Fitting a minibinder to a bacterial dirigent protein

How does a small protein cover a surface that mixes oily side chains with charged ones? This site on a dirigent protein from Burkholderiaceae presents aromatic and aliphatic groups across its strands and loops, alongside histidine, glutamate, lysine and arginine. A binder has to bury the greasy parts while leaving the polar groups either a partner or access to water. All structures and binding outcomes here are computed predictions, with no experiment behind them.

The target sequence: MNAALAAMIFGASLSPFSSVSWAQNNVMPQQGSATYVAYYLNHVLSTMDMGEKNSGAVIEGFGITRSDNGQKPFDKLSVHCLFFEGARGGQYSETGSCTETDTDGDMIYLTVATDTQTFTGGTGKYKGISGTGTFSGHPLRPPAPGTFAVEVEHKVNWKLK

The starting binder, 90 residues long: MELTIKVDEDDFLVVNTMGLVMIVAFYEGKTVVVALPSEDVTFTNEEVDSEDSDMTVEELLEIDPADLTATVAALPDGSVQTVFRKKEEN

Modelled complex:
Amino acid sequence: MNAALAAMIFGASLSPFSSVSWAQNNVMPQQGSATYVAYYLNHVLSTMDMGEKNSGAVIEGFGITRSDNGQKPFDKLSVHCLFFEGARGGQYSETGSCTETDTDGDMIYLTVATDTQTFTGGTGKYKGISGTGTFSGHPLRPPAPGTFAVEVEHKVNWKLK
Amino acid sequence: MELTIKVDEDDFLVVNTMGLVMIVAFYEGKTVVVALPSEDVTFTNEEVDSEDSDMTVEELLEIDPADLTATVAALPDGSVQTVFRKKEEN
Repeated sequence: MNAALAAMIFGASLSPFSSVSWAQNNVMPQQGSATYVAYYLNHVLSTMDMGEKNSGAVIEGFGITRSDNGQKPFDKLSVHCLFFEGARGGQYSETGSCTETDTDGDMIYLTVATDTQTFTGGTGKYKGISGTGTFSGHPLRPPAPGTFAVEVEHKVNWKLK
Repeated sequence: MELTIKVDEDDFLVVNTMGLVMIVAFYEGKTVVVALPSEDVTFTNEEVDSEDSDMTVEELLEIDPADLTATVAALPDGSVQTVFRKKEEN
């Protein structure tokens, strides 16, 4: 009996835990916590100087996520955001909406409010997703006039309904 | 001057939108992030014929992106080779 056949015959003896779960790295757990990093290339579409350290800006951002060891669900998602950044007396704020799309075309929807995110739904594997998170950004060298780049650490809790 | 970075595909990320390409490579314990105009980036699936690197990552990151080109090759073995070159016509 060769080693490949013996391994198949010993399926139950390989692990009392389901090894099938480990073989499908992109299978979505029903809930979890995750830390992931995303790299964003943001385009400033319009700005308004309002005097006295008040301002507004409309921004379209594009990003890609990376999780440790490629762990799903937050690895290699393409991020597309539309958001507004404001300053009032020098105090920064933002509000926005984003989609995150995986390589199968399944989507996660979320909203952003200064330093926080909320999952509002999704498609396919992510249908019914809810949850919240925080994020913090580290500015990168600006790529071009009218743009900015940022590395953002995200910490999220999520569940499927 | 050129620098060749070769990493596994899991250590390479790219954002290509609105006339810019941002390249992210996790190389030798560093996160290398370079963004340049899309007309200065070439994508291929064939290995780039390049000479030995004569630029460090630190030197690369000090060069104005307008003075760089990049060729990005997705290779059959699952690696990504990126060759950054300093433009010579200026």

Each mutant is made from the best design so far, the incumbent, and judged against it. Mutations are always in the binder.

The first mutant has valine in place of Met18, a loop residue that rests against the target's His43 and Phe62. The change is predicted to improve binding, and Val18 is carried forward. Valine keeps only the Phe62 contact, so the gain may come from a shorter side chain that gives up less freedom on binding.

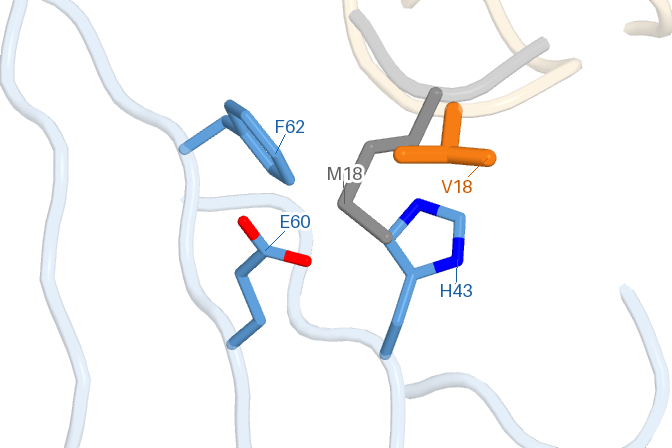
Valine (orange) in place of Met18 (gray), with the old binder laid onto the new pose and target His43, Glu60 and Phe62 in blue. Here and below, any dashes link polar atoms that lie close in one sampled model; only those that persist from model to model count as bonds in the text.

Next come isoleucine in place of Val18, valine in place of Leu20 and isoleucine in place of Val33. Val18 touches target Phe62; in the strands, Leu20 meets target Leu41, His43 and Ala144, and Val33 meets Tyr39 and Leu140. Together they are predicted to impair binding. Both isoleucines keep the old contacts, but Val20 reaches only Leu41, which suggests that the shorter side chain leaves a gap.

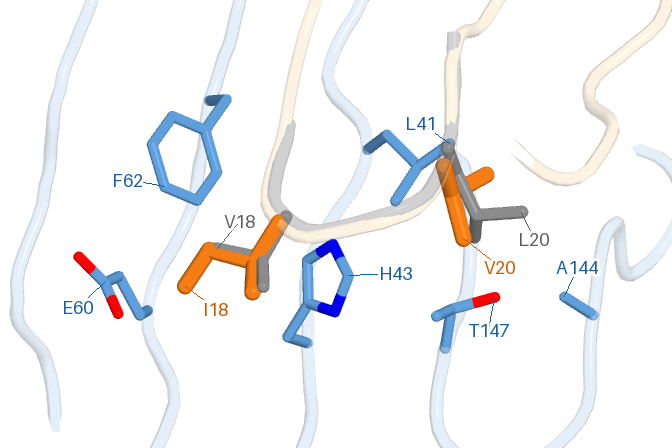
Valine in place of Leu20 and isoleucine in place of Val18, near target Leu41, His43, Phe62 and Ala144.

The third mutant puts glutamate in place of Asp10 and phenylalanine in place of both Ala35 and Val80. Loop residue Asp10 makes a backbone hydrogen bond to target Arg66 and a salt bridge to Lys76. Of the two strand residues, Ala35 touches target Pro143 and Val80 has no steady partner. Predicted binding is severely impaired, and no reliable docked arrangement emerges. A ring at position 35 may crowd Pro143, though any of the three could be responsible.

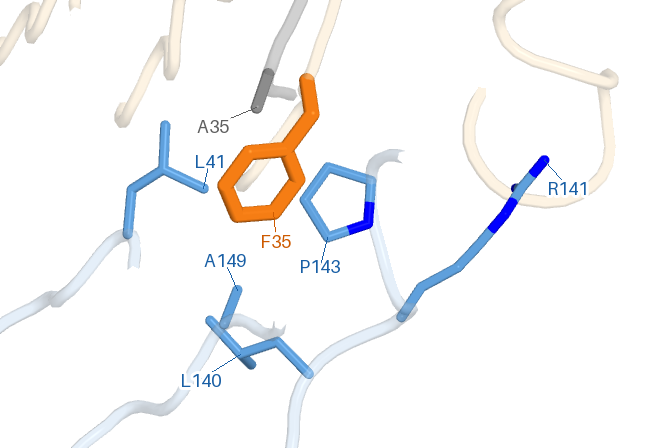
Phenylalanine in place of Ala35, near target Leu41, Leu140 and Pro143.

Three strand positions change next: leucine in place of Val14, serine in place of Val15 and tyrosine in place of Phe26. Val14 grazes target Ile64, Val15 covers Phe62, Gly63 and Ile64, and Phe26 leans on Tyr39 and Arg66. This set is predicted to impair binding greatly. Ser15 retains only Ile64 and Tyr26 only Arg66, so lost hydrophobic packing is a likely cause.

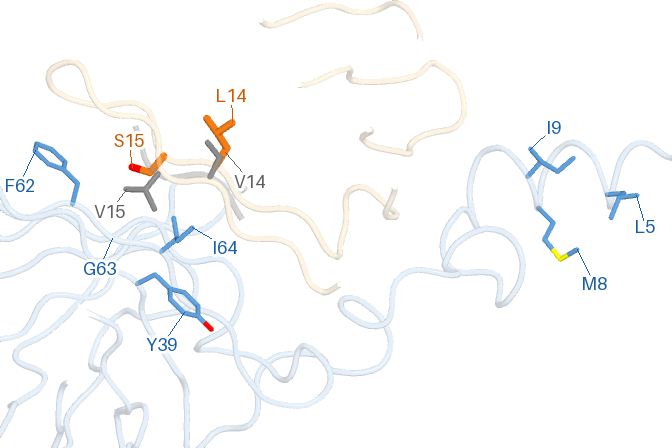
Serine in place of Val15 and leucine in place of Val14, near target Phe62, Gly63 and Ile64.

Another mutant has tyrosine in place of both Leu13 and Thr17, plus methionine in place of Val14, which skims target Ile64. Strand residue Leu13 contacts target Tyr39, Ile64, Arg66 and Lys76, while loop residue Thr17 touches Leu41, His43 and Phe62 and hydrogen bonds to the histidine. The prediction is sharply impaired binding. Tyr13 loses Tyr39 and Arg66, Met14 has no lasting contact, and Tyr17 hydrogen bonds to target Glu60 instead. The binder shifts, perhaps to make room for two rings.

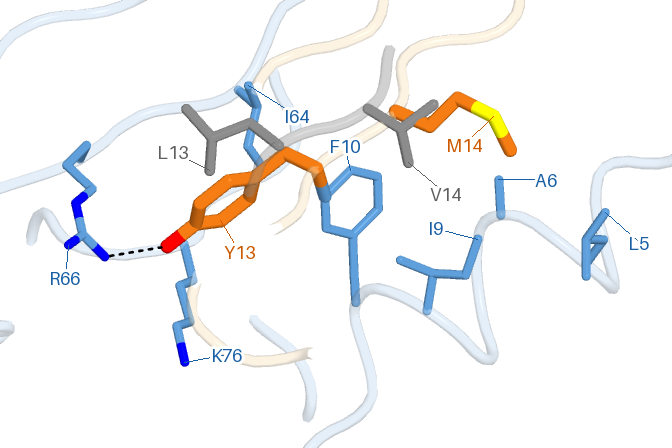
Tyrosine in place of Leu13 and methionine in place of Val14, near target Ile64, Arg66 and Lys76.

Valine in place of Thr17, on its own, swaps a hydroxyl for a methyl beside target Leu41, His43 and Phe62. It is predicted to impair binding. Val17 touches only Phe62, and the His43 hydrogen bond disappears, although the binder's Val18 now reaches that ring. Because threonine and valine have nearly the same shape, the hydroxyl is probably what matters.

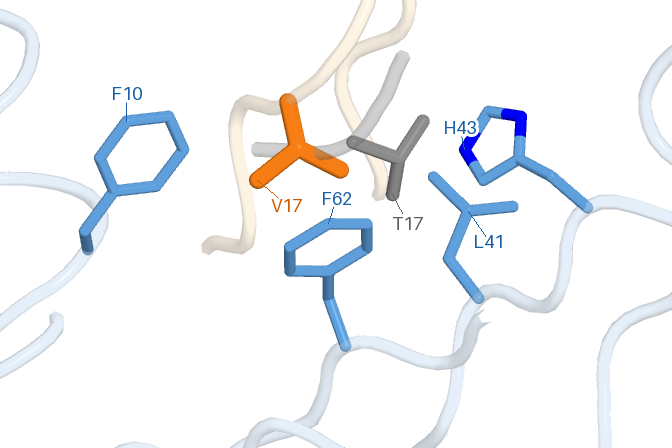
Valine in place of Thr17, near target Leu41, His43 and Phe62.

The seventh mutant combines phenylalanine in place of Glu9, leucine in place of Thr31 and aspartate in place of Glu62. Loop residue Glu9 has a backbone hydrogen bond to target Lys76, strand residue Thr31 touches Tyr39, and helix residue Glu62 brushes Arg141. Binding is predicted to be heavily impaired. Leu31 keeps Tyr39 and Asp62 gains a backbone hydrogen bond to Arg141, but Phe9 finds no stable partner. The binder moves and its Asp10 loses both polar links, which may outweigh that gain.

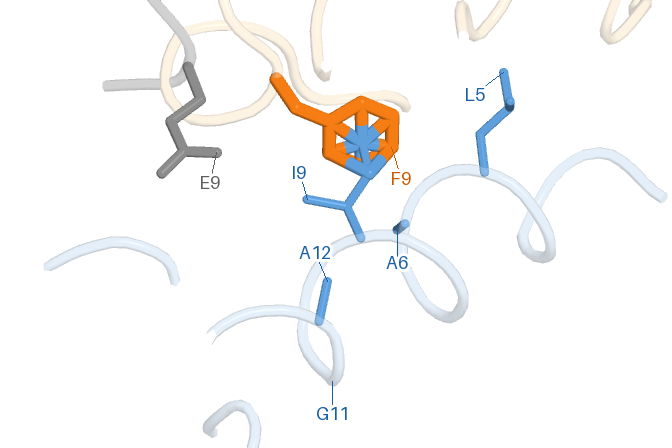
Phenylalanine in place of Glu9, with target Leu5, Ala6 and Ile9.

Alanine in place of Val24 trims a strand residue that sits against target Tyr39. This mutation is predicted to impair binding severely. Ala24 touches target Ile64 instead, and the binder settles differently, breaking the links from its Asp10 to target Arg66 and Lys76. Valine's two methyl groups seem to help hold the whole sheet in position.

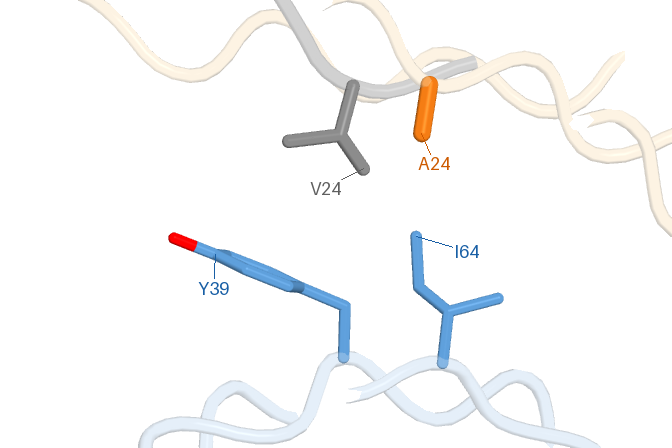
Alanine in place of Val24, near target Tyr39 and Ile64.

The ninth mutant carries arginine in place of Asp10, glutamate in place of Asp11 and valine in place of Leu61. The two loop aspartates form salt bridges with target Lys76 and Arg66 respectively, and Leu61, in the helix, has a backbone hydrogen bond to Arg141. The trio is predicted to improve binding, and all three join Val18 in the incumbent. Arg10 gives up the Lys76 bridge but keeps a backbone bond to Arg66, while Glu11 and Val61 preserve their predecessors' links. These contacts do not explain the gain, and no single mutation can take the credit.

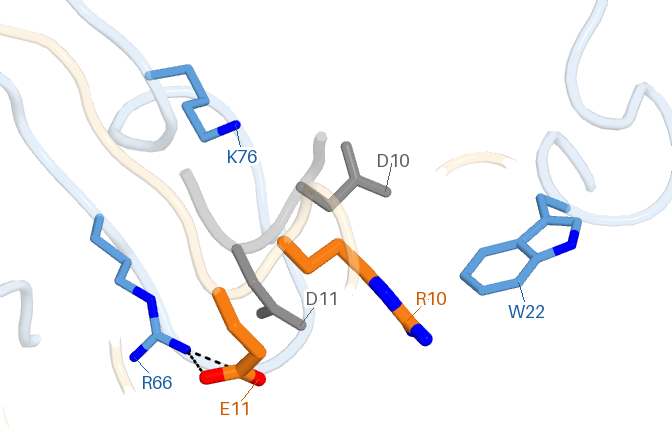
Arginine in place of Asp10 and glutamate in place of Asp11, with target Trp22, Arg66 and Lys76.

Then come tryptophan in place of Thr17, asparagine in place of Val18 and glutamate in place of Val61. The old residues supply, in order, the hydrogen bond to target His43, packing against Phe62 and the backbone bond to Arg141. The combination greatly impairs predicted binding. Glu61 keeps its bond, but Trp17 lies against target His43, Glu60 and Phe62 without one, and Asn18 disengages. The binder shifts and its Leu13 and Val15 lose contacts, suggesting that the altered loop disturbs the adjoining strand.

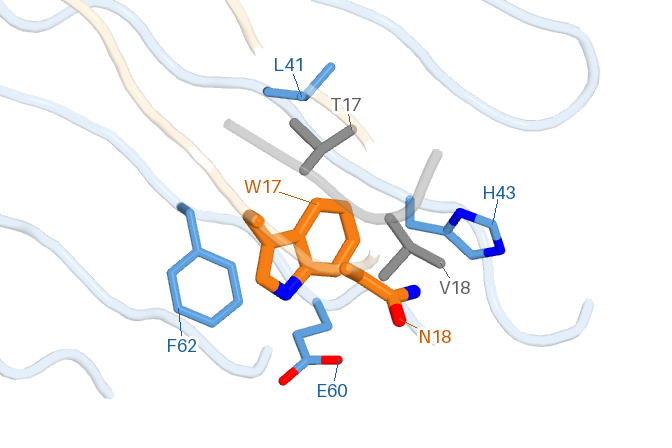
Tryptophan in place of Thr17 and asparagine in place of Val18, near target His43, Glu60 and Phe62.

Leucine in place of Val15 lengthens the strand side chain lying over target Phe62, Gly63 and Ile64. Predicted binding is impaired. Leu15 holds the first two but loses Ile64, so this spot appears to need valine's compact shape as well as its greasiness.

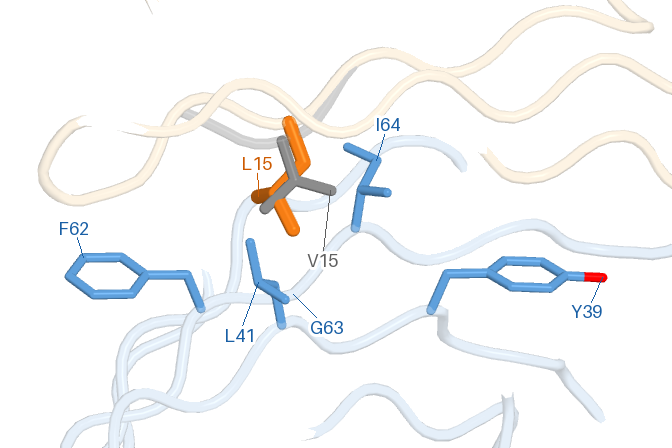
Leucine in place of Val15, near target Phe62, Gly63 and Ile64.

Tyrosine in place of Met22 alters a strand residue that stretches along target Tyr39, Tyr40 and Leu41. It is predicted to impair binding drastically, and the binder can no longer be placed with confidence. A rigid ring may not fit where flexible methionine does.

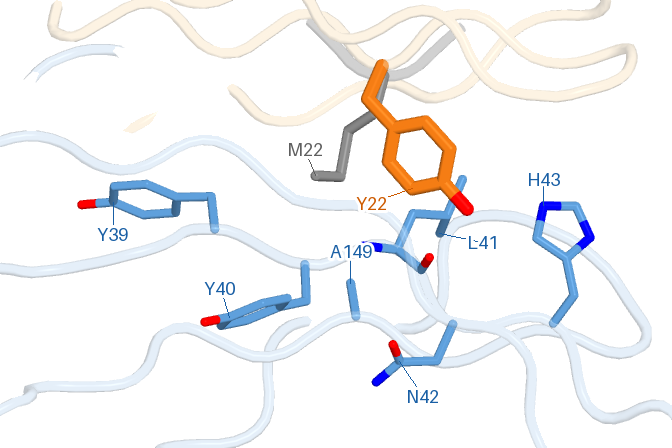
Tyrosine in place of Met22, laid onto the earlier design's pose beside target Tyr39, Tyr40 and Leu41.

Glycine in place of Glu62 removes a helix side chain that, in the current incumbent, forms a salt bridge with target Arg141. The result is a large predicted impairment of binding. Gly62 makes no steady contact and the binder repositions. Both the missing charge and glycine's tendency to loosen helices could contribute.

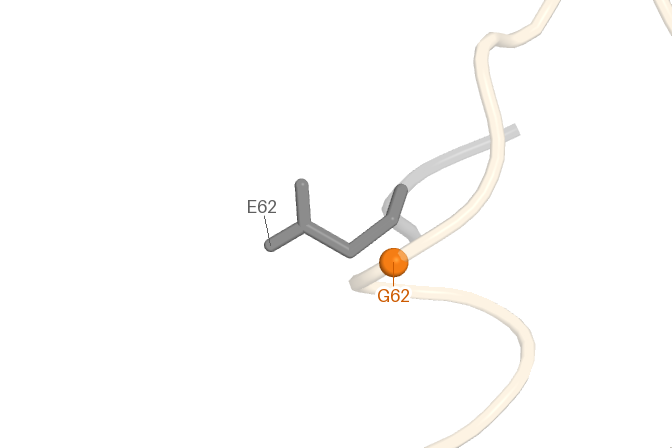
Glycine in place of Glu62, with the old binder laid onto the new pose and no target residue close enough to draw.

A further mutant has leucine in place of Val14, valine in place of Thr17 and threonine in place of Val33. Val14 lightly touches target Ile64, Thr17 hydrogen bonds to His43, and Val33 rests on Leu140. These changes are predicted to impair binding severely, leaving no trustworthy model of the complex. Val17 alone does less harm, so one or both strand mutations probably add to the damage.

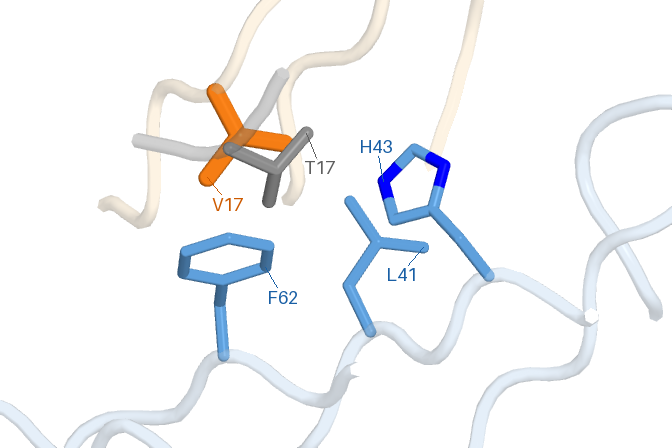
Valine in place of Thr17, beside target Leu41, His43 and Phe62.

Glutamine in place of Glu9, valine in place of Thr17 and lysine in place of Val18 all fall in loops. Glu9 now only grazes target Lys76, while Thr17 bonds to His43 and shares Phe62 with the binder's Val18. Binding is predicted to be strongly impaired. In a shifted pose, Gln9 has no steady partner, Val17 and Lys18 both touch His43 and Phe62, and Lys18 forms a salt bridge with target Glu60. That new pair apparently cannot offset the missing hydrogen bond and altered fit.

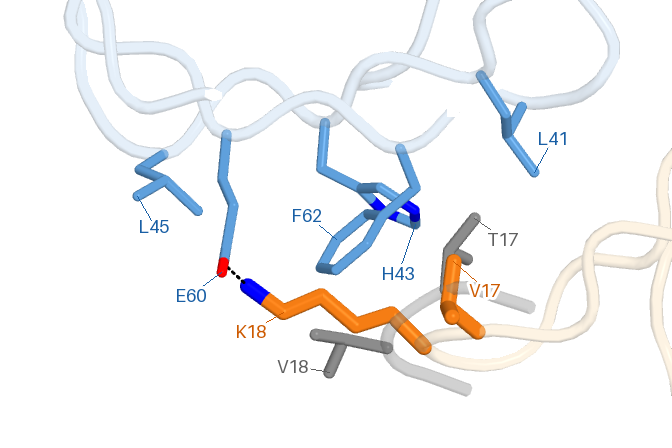
Valine in place of Thr17 and lysine in place of Val18, near target His43, Glu60 and Phe62.

The best design overall is the ninth mutant, which carries Arg10, Glu11, Val18 and Val61 and is predicted to bind far better than the starting design.

Its sequence: MELTIKVDEREFLVVNTVGLVMIVAFYEGKTVVVALPSEDVTFTNEEVDSEDSDMTVEELVEIDPADLTATVAALPDGSVQTVFRKKEEN

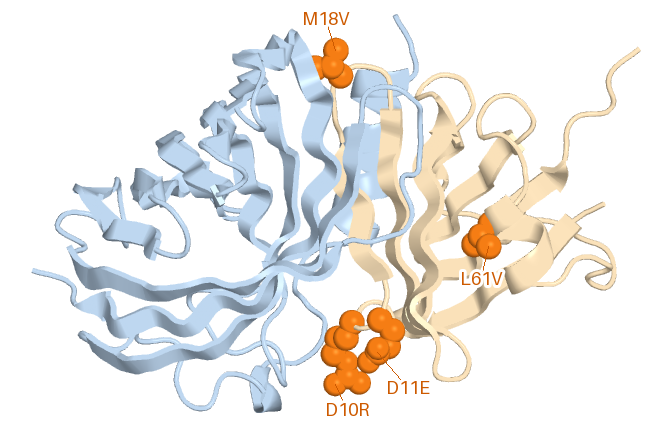
The final complex, with the target pale blue, the binder pale orange and the side chains that differ from the start as orange spheres.

Against this target, the predictions favor a closely fitted hydrophobic sheet. The binder's Leu13, Met22, Val24 and Phe26 gather around target Tyr39, Val15 covers target Phe62 through Ile64, and Val33 and Ala35 meet target Leu140 and Pro143. Single mutations support valine at binder positions 15 and 24 and flexible methionine at 22. Beside target His43 and Phe62, the favored loop has a small hydrogen-bonding threonine at 17 and a compact valine at 18, with the binder's Leu20 also reaching the histidine.

Around this core, the predictions favor acidic side chains at binder positions 11 and 62 to pair with target Arg66 and Arg141, supported by backbone hydrogen bonds from positions 10 and 61. They argue against enlarging positions 15 or 22, shrinking 24, removing the hydroxyl at 17 or putting glycine at 62, and against accepting a new polar contact at the price of the existing fit.